# Reading a minibinder's interface with YbeY

A tryptophan sits on a helix of our target, the endoribonuclease YbeY from Candidatus Purcelliella pentastirinorum, beside a stretch of strands and loops rich in aromatic residues. Every structure and binding effect here is computed; nothing has been measured.

The target: MNKIILNIKFYIDYPSWFPCKDILKFWLNTIFEKYSKRIIKITLCIVNKSISRELNKLWRNKDNPTNVLTFPFVIPVFKILPIYSDIIVCSELIKNESLLLKQSVKNYWAYIIVHSSLHLMGYNHNNFKSARKMKKVEKYFLNLLNL

The starting binder: SIAIIYLLMAEADYLITRIMELGDDMLDLATKAGSKGRPYIKKYLKLQKLGDKVYKKYNKKIMKEVKKYEKENN

A model of the two together, with the target as the first chain:
């Protein structure tokens, strides 16, 4: 059994549509349940477009905001230390993108959490093969969460 | 010994947690600074790189001690 330690930091006014911490914790526990017995320490940082854009520009050389950036401290295999991560989310983009995709904000948040969690598990989308594998696993977890 | 492994784990957790807390402070300062926030974002990213280095260093130390313990008890 893993242990999820979730800390949520708002750098914007708390949006009324934001999922409650208990729901986010439930999603993370479900996703990581069979992945590892290690402690997982996540700080979820909710930022505006300006902060997201600067992070993306300086970190990925892309001058635009992005819905999520995940900063794991090493994605470990055969490690005993906890998994530590900052997950930086631009809530404004999540809301706008959910509207464009005609999805509920809750379902889109679940996708963002699953997507970030898979990065922490070592998945990537650097080529066709890895991207296809990651998408398959994303669909599995979204179905498991009944979303 | 097992005690050394636990001490290394506790030390790593303390350092990484402090680095993450300092990173939170940089994001807060960047938010408050608005258009002048770039230096704080640069510091945030430096802290992320430092946390990665600390994690790798302690993971290596811990695995070395685990292998040592396993050989002594084999």

The 74-residue binder meets YbeY with two helices, the first supplying positions 9 to 31 and the second 38 to 66. In each trial, a script makes several replacements in the running best, so none can be credited alone. Replaced residues are always the binder's, and their contact partners the target's.

## What does p.Leu45Trp/p.Asn59Met/p.Val66Trp do?

The predicted effect is strongly negative, and the model cannot place the binder reliably. Leu45 originally nestles among the target's Leu55, Leu58, Trp59 and Phe71, where tryptophan may be too bulky. The other two positions only graze a target loop.

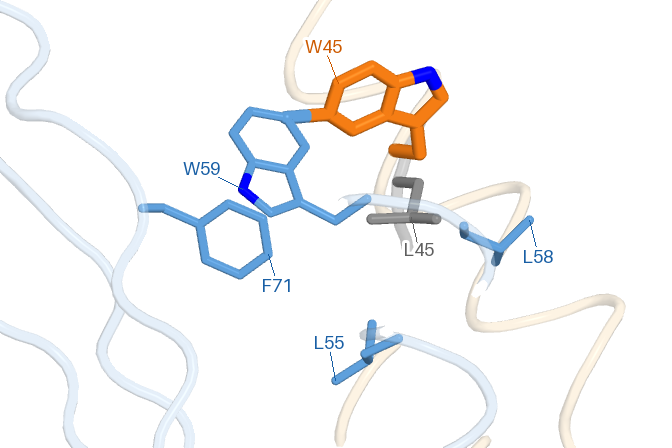
p.Leu45Trp beside target Leu55, Leu58, Trp59 and Phe71, with the old side chain gray, the new one orange and the target's residues blue. Each close-up shows one of several predicted models, with close polar atoms joined by dashes; a bond that most other predictions lack is treated as absent in the text.

## How does p.Asp24Trp/p.Arg38Glu/p.Ile62Val fare?

The modelled interface improves, making this the running best. Asp24 lies near the target's Asp86, like charge against like. Tryptophan hydrogen-bonds to that carboxylate instead and adds packing against Thr43. This plausibly outweighs Glu38 trading a salt bridge with the target's Glu54 for repulsion, and Val62 losing touch with Leu81.

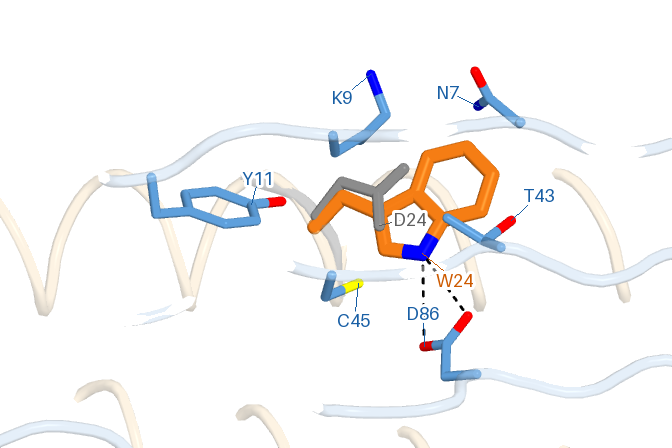
p.Asp24Trp with target Lys9, Tyr11, Thr43 and Asp86.

## What follows from p.Asp13Met/p.Ile16Leu/p.Ile41Ala?

This variant is less likely to bind, by the model. Alanine hardly reaches the target helix where Ile41 meets Ile51, Glu54, Leu55 and Leu58. Met13 gives up a salt bridge to the target's Lys41 and a hydrogen bond to Tyr84. New nonpolar contacts from Met13 and Leu16 apparently cannot compensate.

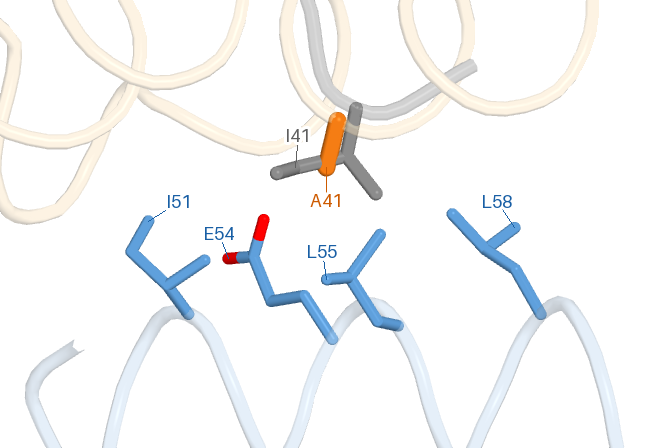
p.Ile41Ala facing target Ile51, Glu54, Leu55 and Leu58.

## Where does p.Ile16Val/p.Met20Phe/p.Glu38Asp/p.Val62Asp lead?

To a large predicted loss. Phe20 presses a nonpolar ring against the target's charged Asp86, while Asp62 abandons the hydrophobic contact with Ile80. The binder shifts, and its Asp13 salt bridge breaks. Val16 still meets the target's Tyr84, and Asp38 remains near Glu54's like charge.

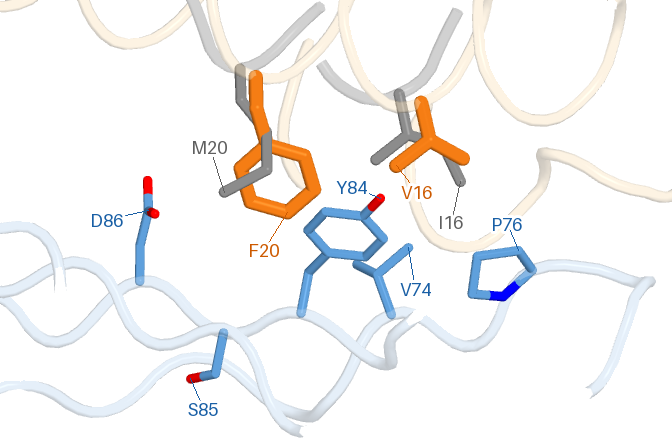
p.Met20Phe and p.Ile16Val near target Val74, Tyr84 and Asp86.

## What comes of p.Gln48Tyr/p.Lys49Gln/p.Tyr55His/p.Asn59Asp?

Predicted binding is essentially unchanged, and the running best stays. Tyr48 exchanges a hydrogen bond to the target's Asp86 for wider contact with Trp59, Pro72 and Phe73. His55 keeps a ring against the target's Leu81 and Tyr84, while Asp59 loses a bond to Ile80's backbone. Gains and losses may cancel.

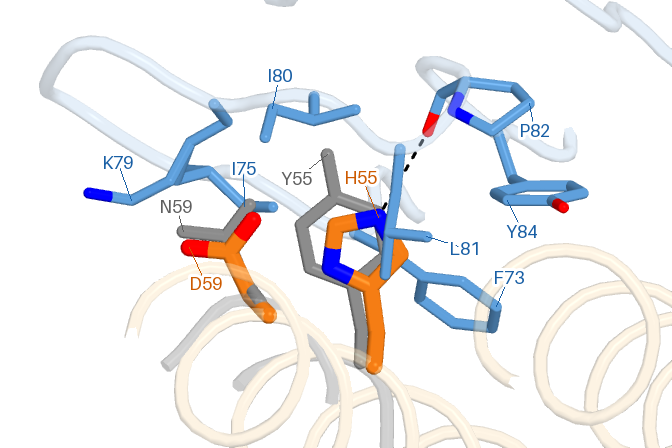
p.Tyr55His and p.Asn59Asp among target Phe73, Ile75, Ile80, Leu81 and Tyr84.

## How does the model judge p.Met20Asn/p.Trp24Ser/p.Ala30Asn/p.Gln48Ile?

The modelled interface deteriorates sharply. Ser24 retains only the backbone hydrogen bond to the target's Tyr11, and the shorter Asn20 scarcely reaches Tyr84. Ile48 cannot hydrogen-bond with its side chain, so the target's Asp86 loses its bonds from both 24 and 48, a likely cost for a carboxylate at an interface.

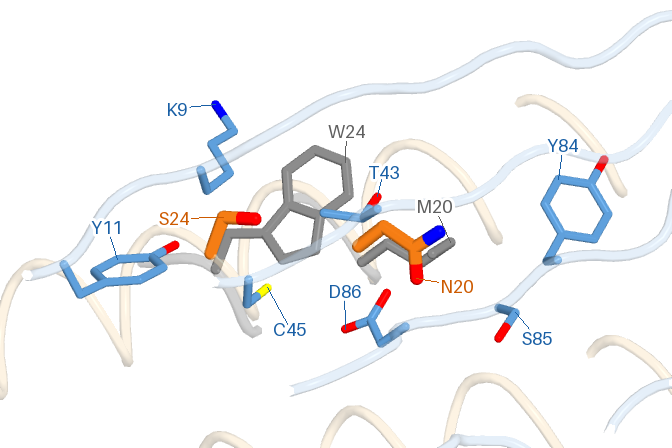
p.Trp24Ser and p.Met20Asn opposite target Tyr11, Thr43, Tyr84 and Asp86.

## What does p.Met20Arg/p.Gln48His/p.Asp52Gln/p.Lys56Glu bring?

A predicted gain, and all four replacements enter the running best. Arg20 keeps methionine's contact with the target's Tyr84, adds Phe73, bonds to Ser85's backbone and forms a salt bridge with Asp86. A long chain with a positive tip suits that mixed surface.

His48 gives up its own bond to Asp86 but joins the target's aromatic Trp59, Phe71 and Phe73. Gln52 reaches Phe73 and the backbone of Val74, while Glu56 stays peripheral.

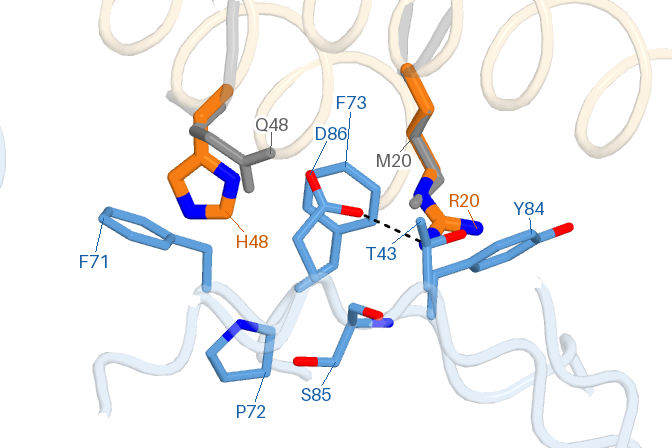
p.Met20Arg and p.Gln48His around target Phe71, Phe73, Tyr84, Ser85 and Asp86.

## What happens with p.Glu38Val/p.Gly51Asn/p.Val66His?

The predicted effect is negative. Val38 removes the repulsion with the target's Glu54, Asn51 meets Phe73, and His66 moves from Phe78 to Ile80. These contacts do not explain the result, though the binder's Tyr55 and Asn59 both let go of the target's Ile75.

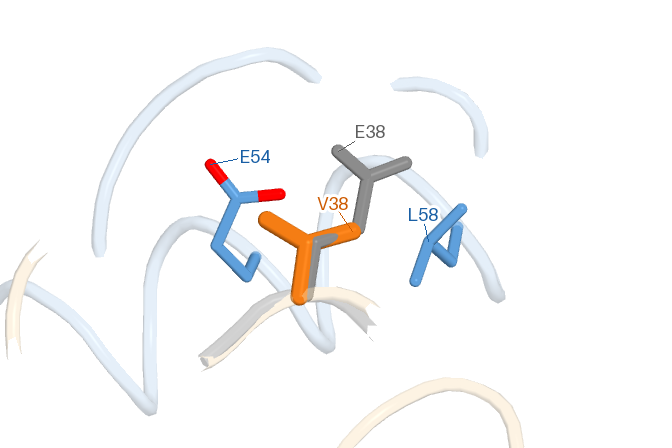
p.Glu38Val next to target Glu54 and Leu58.

## How does p.Arg20Met/p.Trp24Asp/p.Met63Glu turn out?

By the model, the binder is less likely to bind. Restoring the starting residues at 20 and 24 removes the salt bridge and hydrogen bond to the target's Asp86 and puts a negative charge beside it again. Glu63 also replaces a nonpolar contact with Phe78, lying against Ile80 instead.

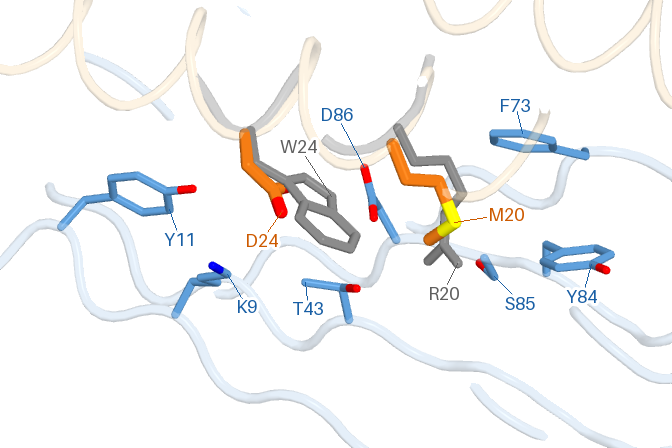
p.Arg20Met and p.Trp24Asp near target Thr43, Tyr84 and Asp86.

## What is the effect of p.Ala30Asp/p.Leu45Asp/p.His48Gln/p.Asn59Thr?

The modelled interface deteriorates. Asp45 hydrogen-bonds to the target's Trp59 but loses Leu55 and Phe71, and charge probably suits this oily patch poorly. Gln48 regains the Asp86 bond while dropping Trp59 and Phe73. Asp30 and Thr59 add contacts with the target's Ile51 and Phe78, respectively.

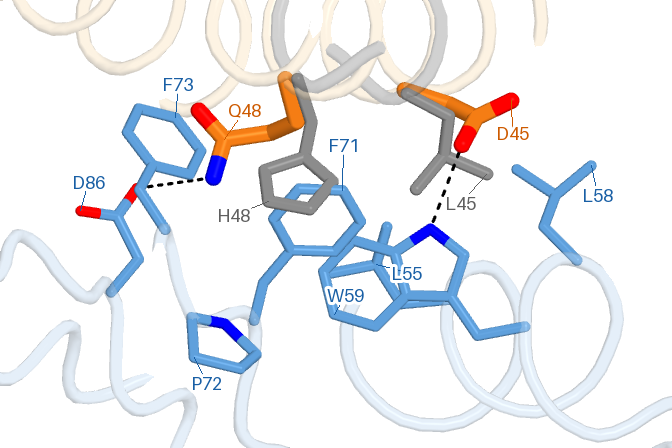
p.His48Gln and p.Leu45Asp at target Leu55, Trp59, Phe71 and Asp86.

## What about p.Ala12Met/p.Leu27Asn/p.His48Gln/p.Glu56Tyr?

The predicted loss is large, with no dependable binding arrangement to inspect. Earlier designs accommodate Gln48, so suspicion falls more on the others. Asn27 makes a hydrophobic contact with the target's Tyr11 and Cys45 polar, and Met12 may crowd Leu81.

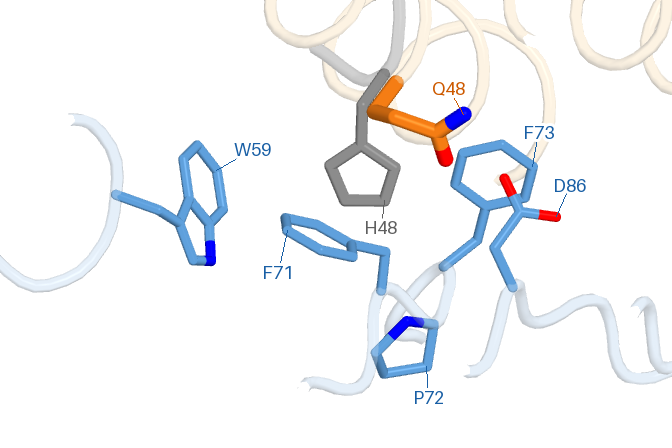
p.His48Gln, overlaid on the earlier design's pose, with target Trp59, Phe71 and Phe73.

## How does p.Ile16Phe/p.Thr31Ile/p.Lys49Arg perform?

Here the predicted effect is negative. Phe16 adds the target's Leu81 to its partners, Ile31 adds Ile51, and Arg49 stays against Trp59. The binder's Met9 loses Leu81, perhaps displaced by the new ring, but the contacts offer no clear explanation.

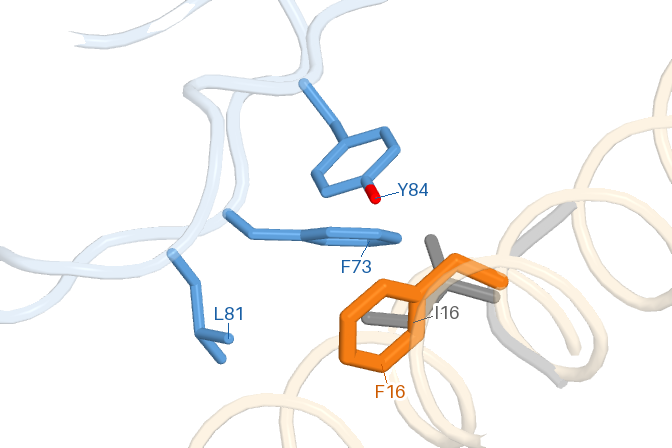
p.Ile16Phe among target Phe73, Leu81 and Tyr84.

## What results from p.Ala12Ile/p.Ala30Arg/p.Ile41Val/p.Leu45Phe?

A predicted loss, despite a new salt bridge from Arg30 to the target's Glu54. The shorter Val41 no longer reaches Ile51 or Leu58, and the larger Phe45 loses Leu55 and Phe71. This target helix seems to need the right shape as well as hydrophobicity.

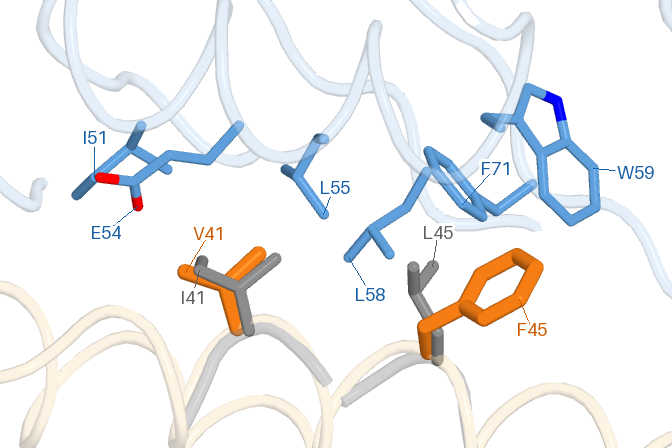
p.Ile41Val and p.Leu45Phe against target Ile51, Leu55, Leu58, Trp59 and Phe71.

## Where does p.Leu45Val/p.Lys49Ala/p.Glu56Leu/p.Asn59Ile take the design?

It becomes far less likely to bind, by the model, which settles on no trustworthy placement. Leu45 and Lys49 both rest against the target's Trp59 in the running best, and shortening them together may leave that ring poorly covered. Any role for Leu56 or Ile59 is unclear.

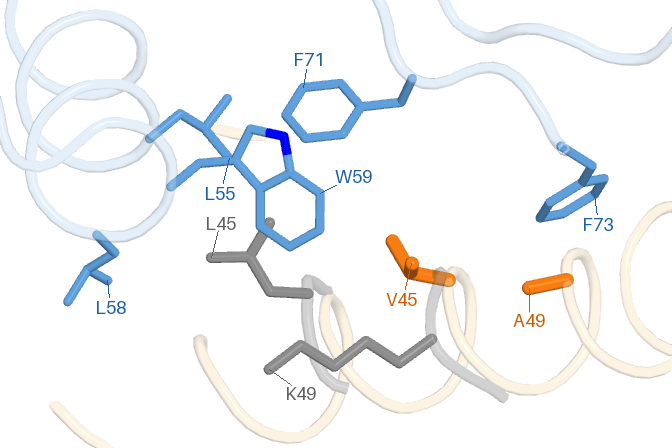
p.Leu45Val and p.Lys49Ala, superimposed on the earlier design's pose, near target Leu55, Trp59 and Phe71.

## What does p.His48Leu/p.Tyr55Ile/p.Asn59Phe change?

The modelled interface deteriorates. Tyr55 hydrogen-bonds to the target's Arg38 and Pro82 backbone while touching Leu81 and Tyr84. Isoleucine, with neither ring nor hydroxyl, loses all of these. Leu48 drops the target's Trp59, and Phe59's new contacts with Val77 and Phe78 apparently fall short.

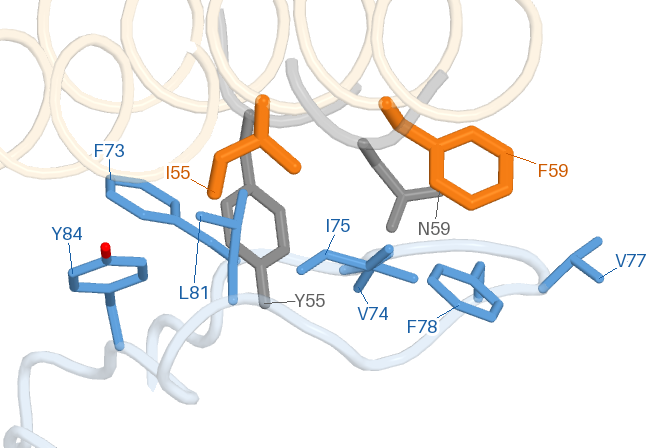
p.Tyr55Ile and p.Asn59Phe beside target Phe73, Ile75, Phe78, Leu81 and Tyr84.

## How does p.Trp24Lys/p.His48Gln/p.Gln52Lys/p.Met63Glu compare?

Its predicted effect is negative. Lysine might seem a natural partner for the target's Asp86, yet Lys24 forms no salt bridge and loses tryptophan's contact with Lys9. Gln48 leaves the target's Trp59, and Lys52 forfeits the bond to Val74's backbone.

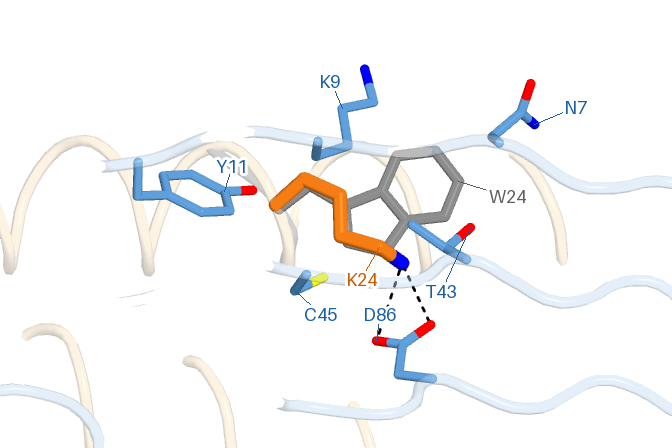
p.Trp24Lys with target Lys9, Tyr11, Thr43 and Asp86.

## What happens under p.Arg20Leu/p.Leu45Met/p.Tyr55Gln/p.Glu56Val?

The result is a predicted loss. Met45 preserves leucine's partners, so the cause probably lies elsewhere. Leu20 keeps only the target's Phe73, losing the Asp86 salt bridge. Gln55 and Val56 meet the target's Val74, but tyrosine's contacts with Leu81, Pro82 and Tyr84 disappear.

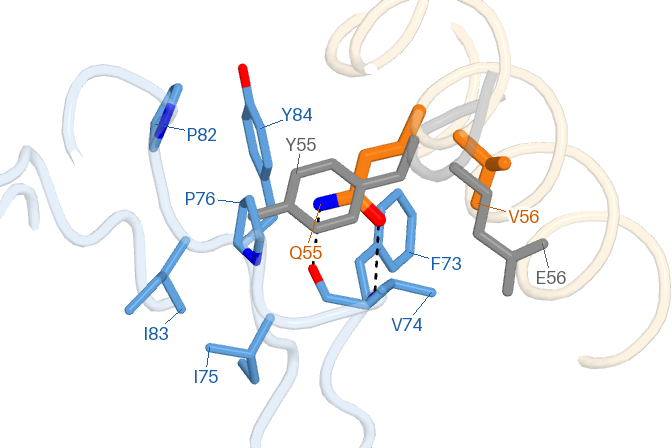
p.Tyr55Gln and p.Glu56Val near target Phe73, Val74, Pro82 and Tyr84.

## What does p.Asp13Tyr/p.Leu27Lys/p.Asp28Ile/p.Tyr55Gln yield?

The predicted effect is severely negative, leaving the binder's position uncertain. Tyr13 cannot form aspartate's salt bridge with the target's Lys41, and positions 27 and 28 both change beside Tyr11, with charge replacing leucine. These may compound the loss of the ring at 55.

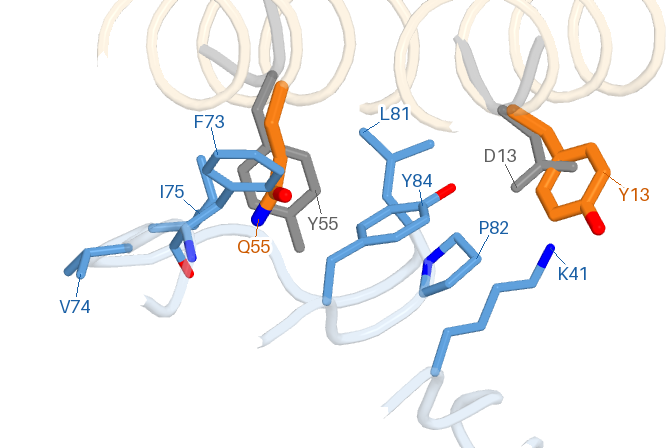
p.Tyr55Gln and p.Asp13Tyr, placed on the earlier design's pose, with target Lys41, Phe73, Leu81 and Tyr84.

## What does YbeY want from a binder?

The overall best combines p.Asp24Trp/p.Arg38Glu/p.Ile62Val with p.Met20Arg/p.Gln48His/p.Asp52Gln/p.Lys56Glu. It shows a large predicted gain over the start, and its interface is modelled with confidence.

Its sequence: SIAIIYLLMAEADYLITRIRELGWDMLDLATKAGSKGEPYIKKYLKLHKLGQKVYEKYNKKVMKEVKKYEKENN

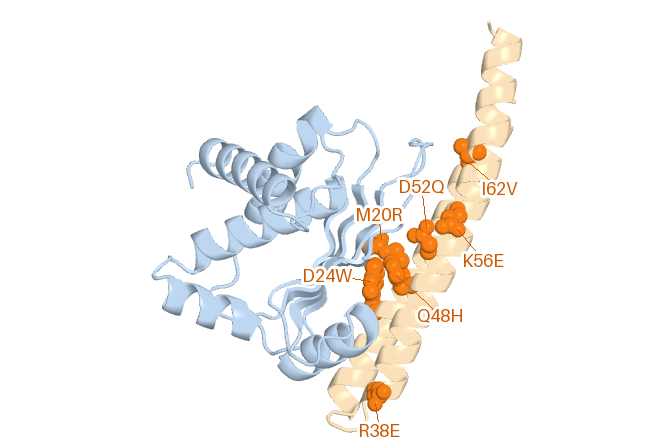
The final complex, with the target pale blue, the binder pale orange and side chains that differ from the start as orange spheres.

On the binder's first helix, the predictions favor Arg20 and Trp24, which combine packing with bonds to the target's Asp86. Flanking them, they favor an acid at 13 for the target's Lys41 and leucine at 27 for Tyr11 and Cys45.

On the second helix, they favor medium-sized hydrophobic residues, Ile41 and Leu45, against the target helix bearing Leu55 and Trp59. Rings at 48 and 55 suit the target's aromatic patch and adjoining loop, and Gln52 supplies a hydrogen bond to that loop's backbone.

With the caveat that every replacement is tested in company, the predictions argue against negative charge beside the target's Asp86, shrinking binder position 41, making 45 smaller, bulkier or charged, and putting polar residues at 27.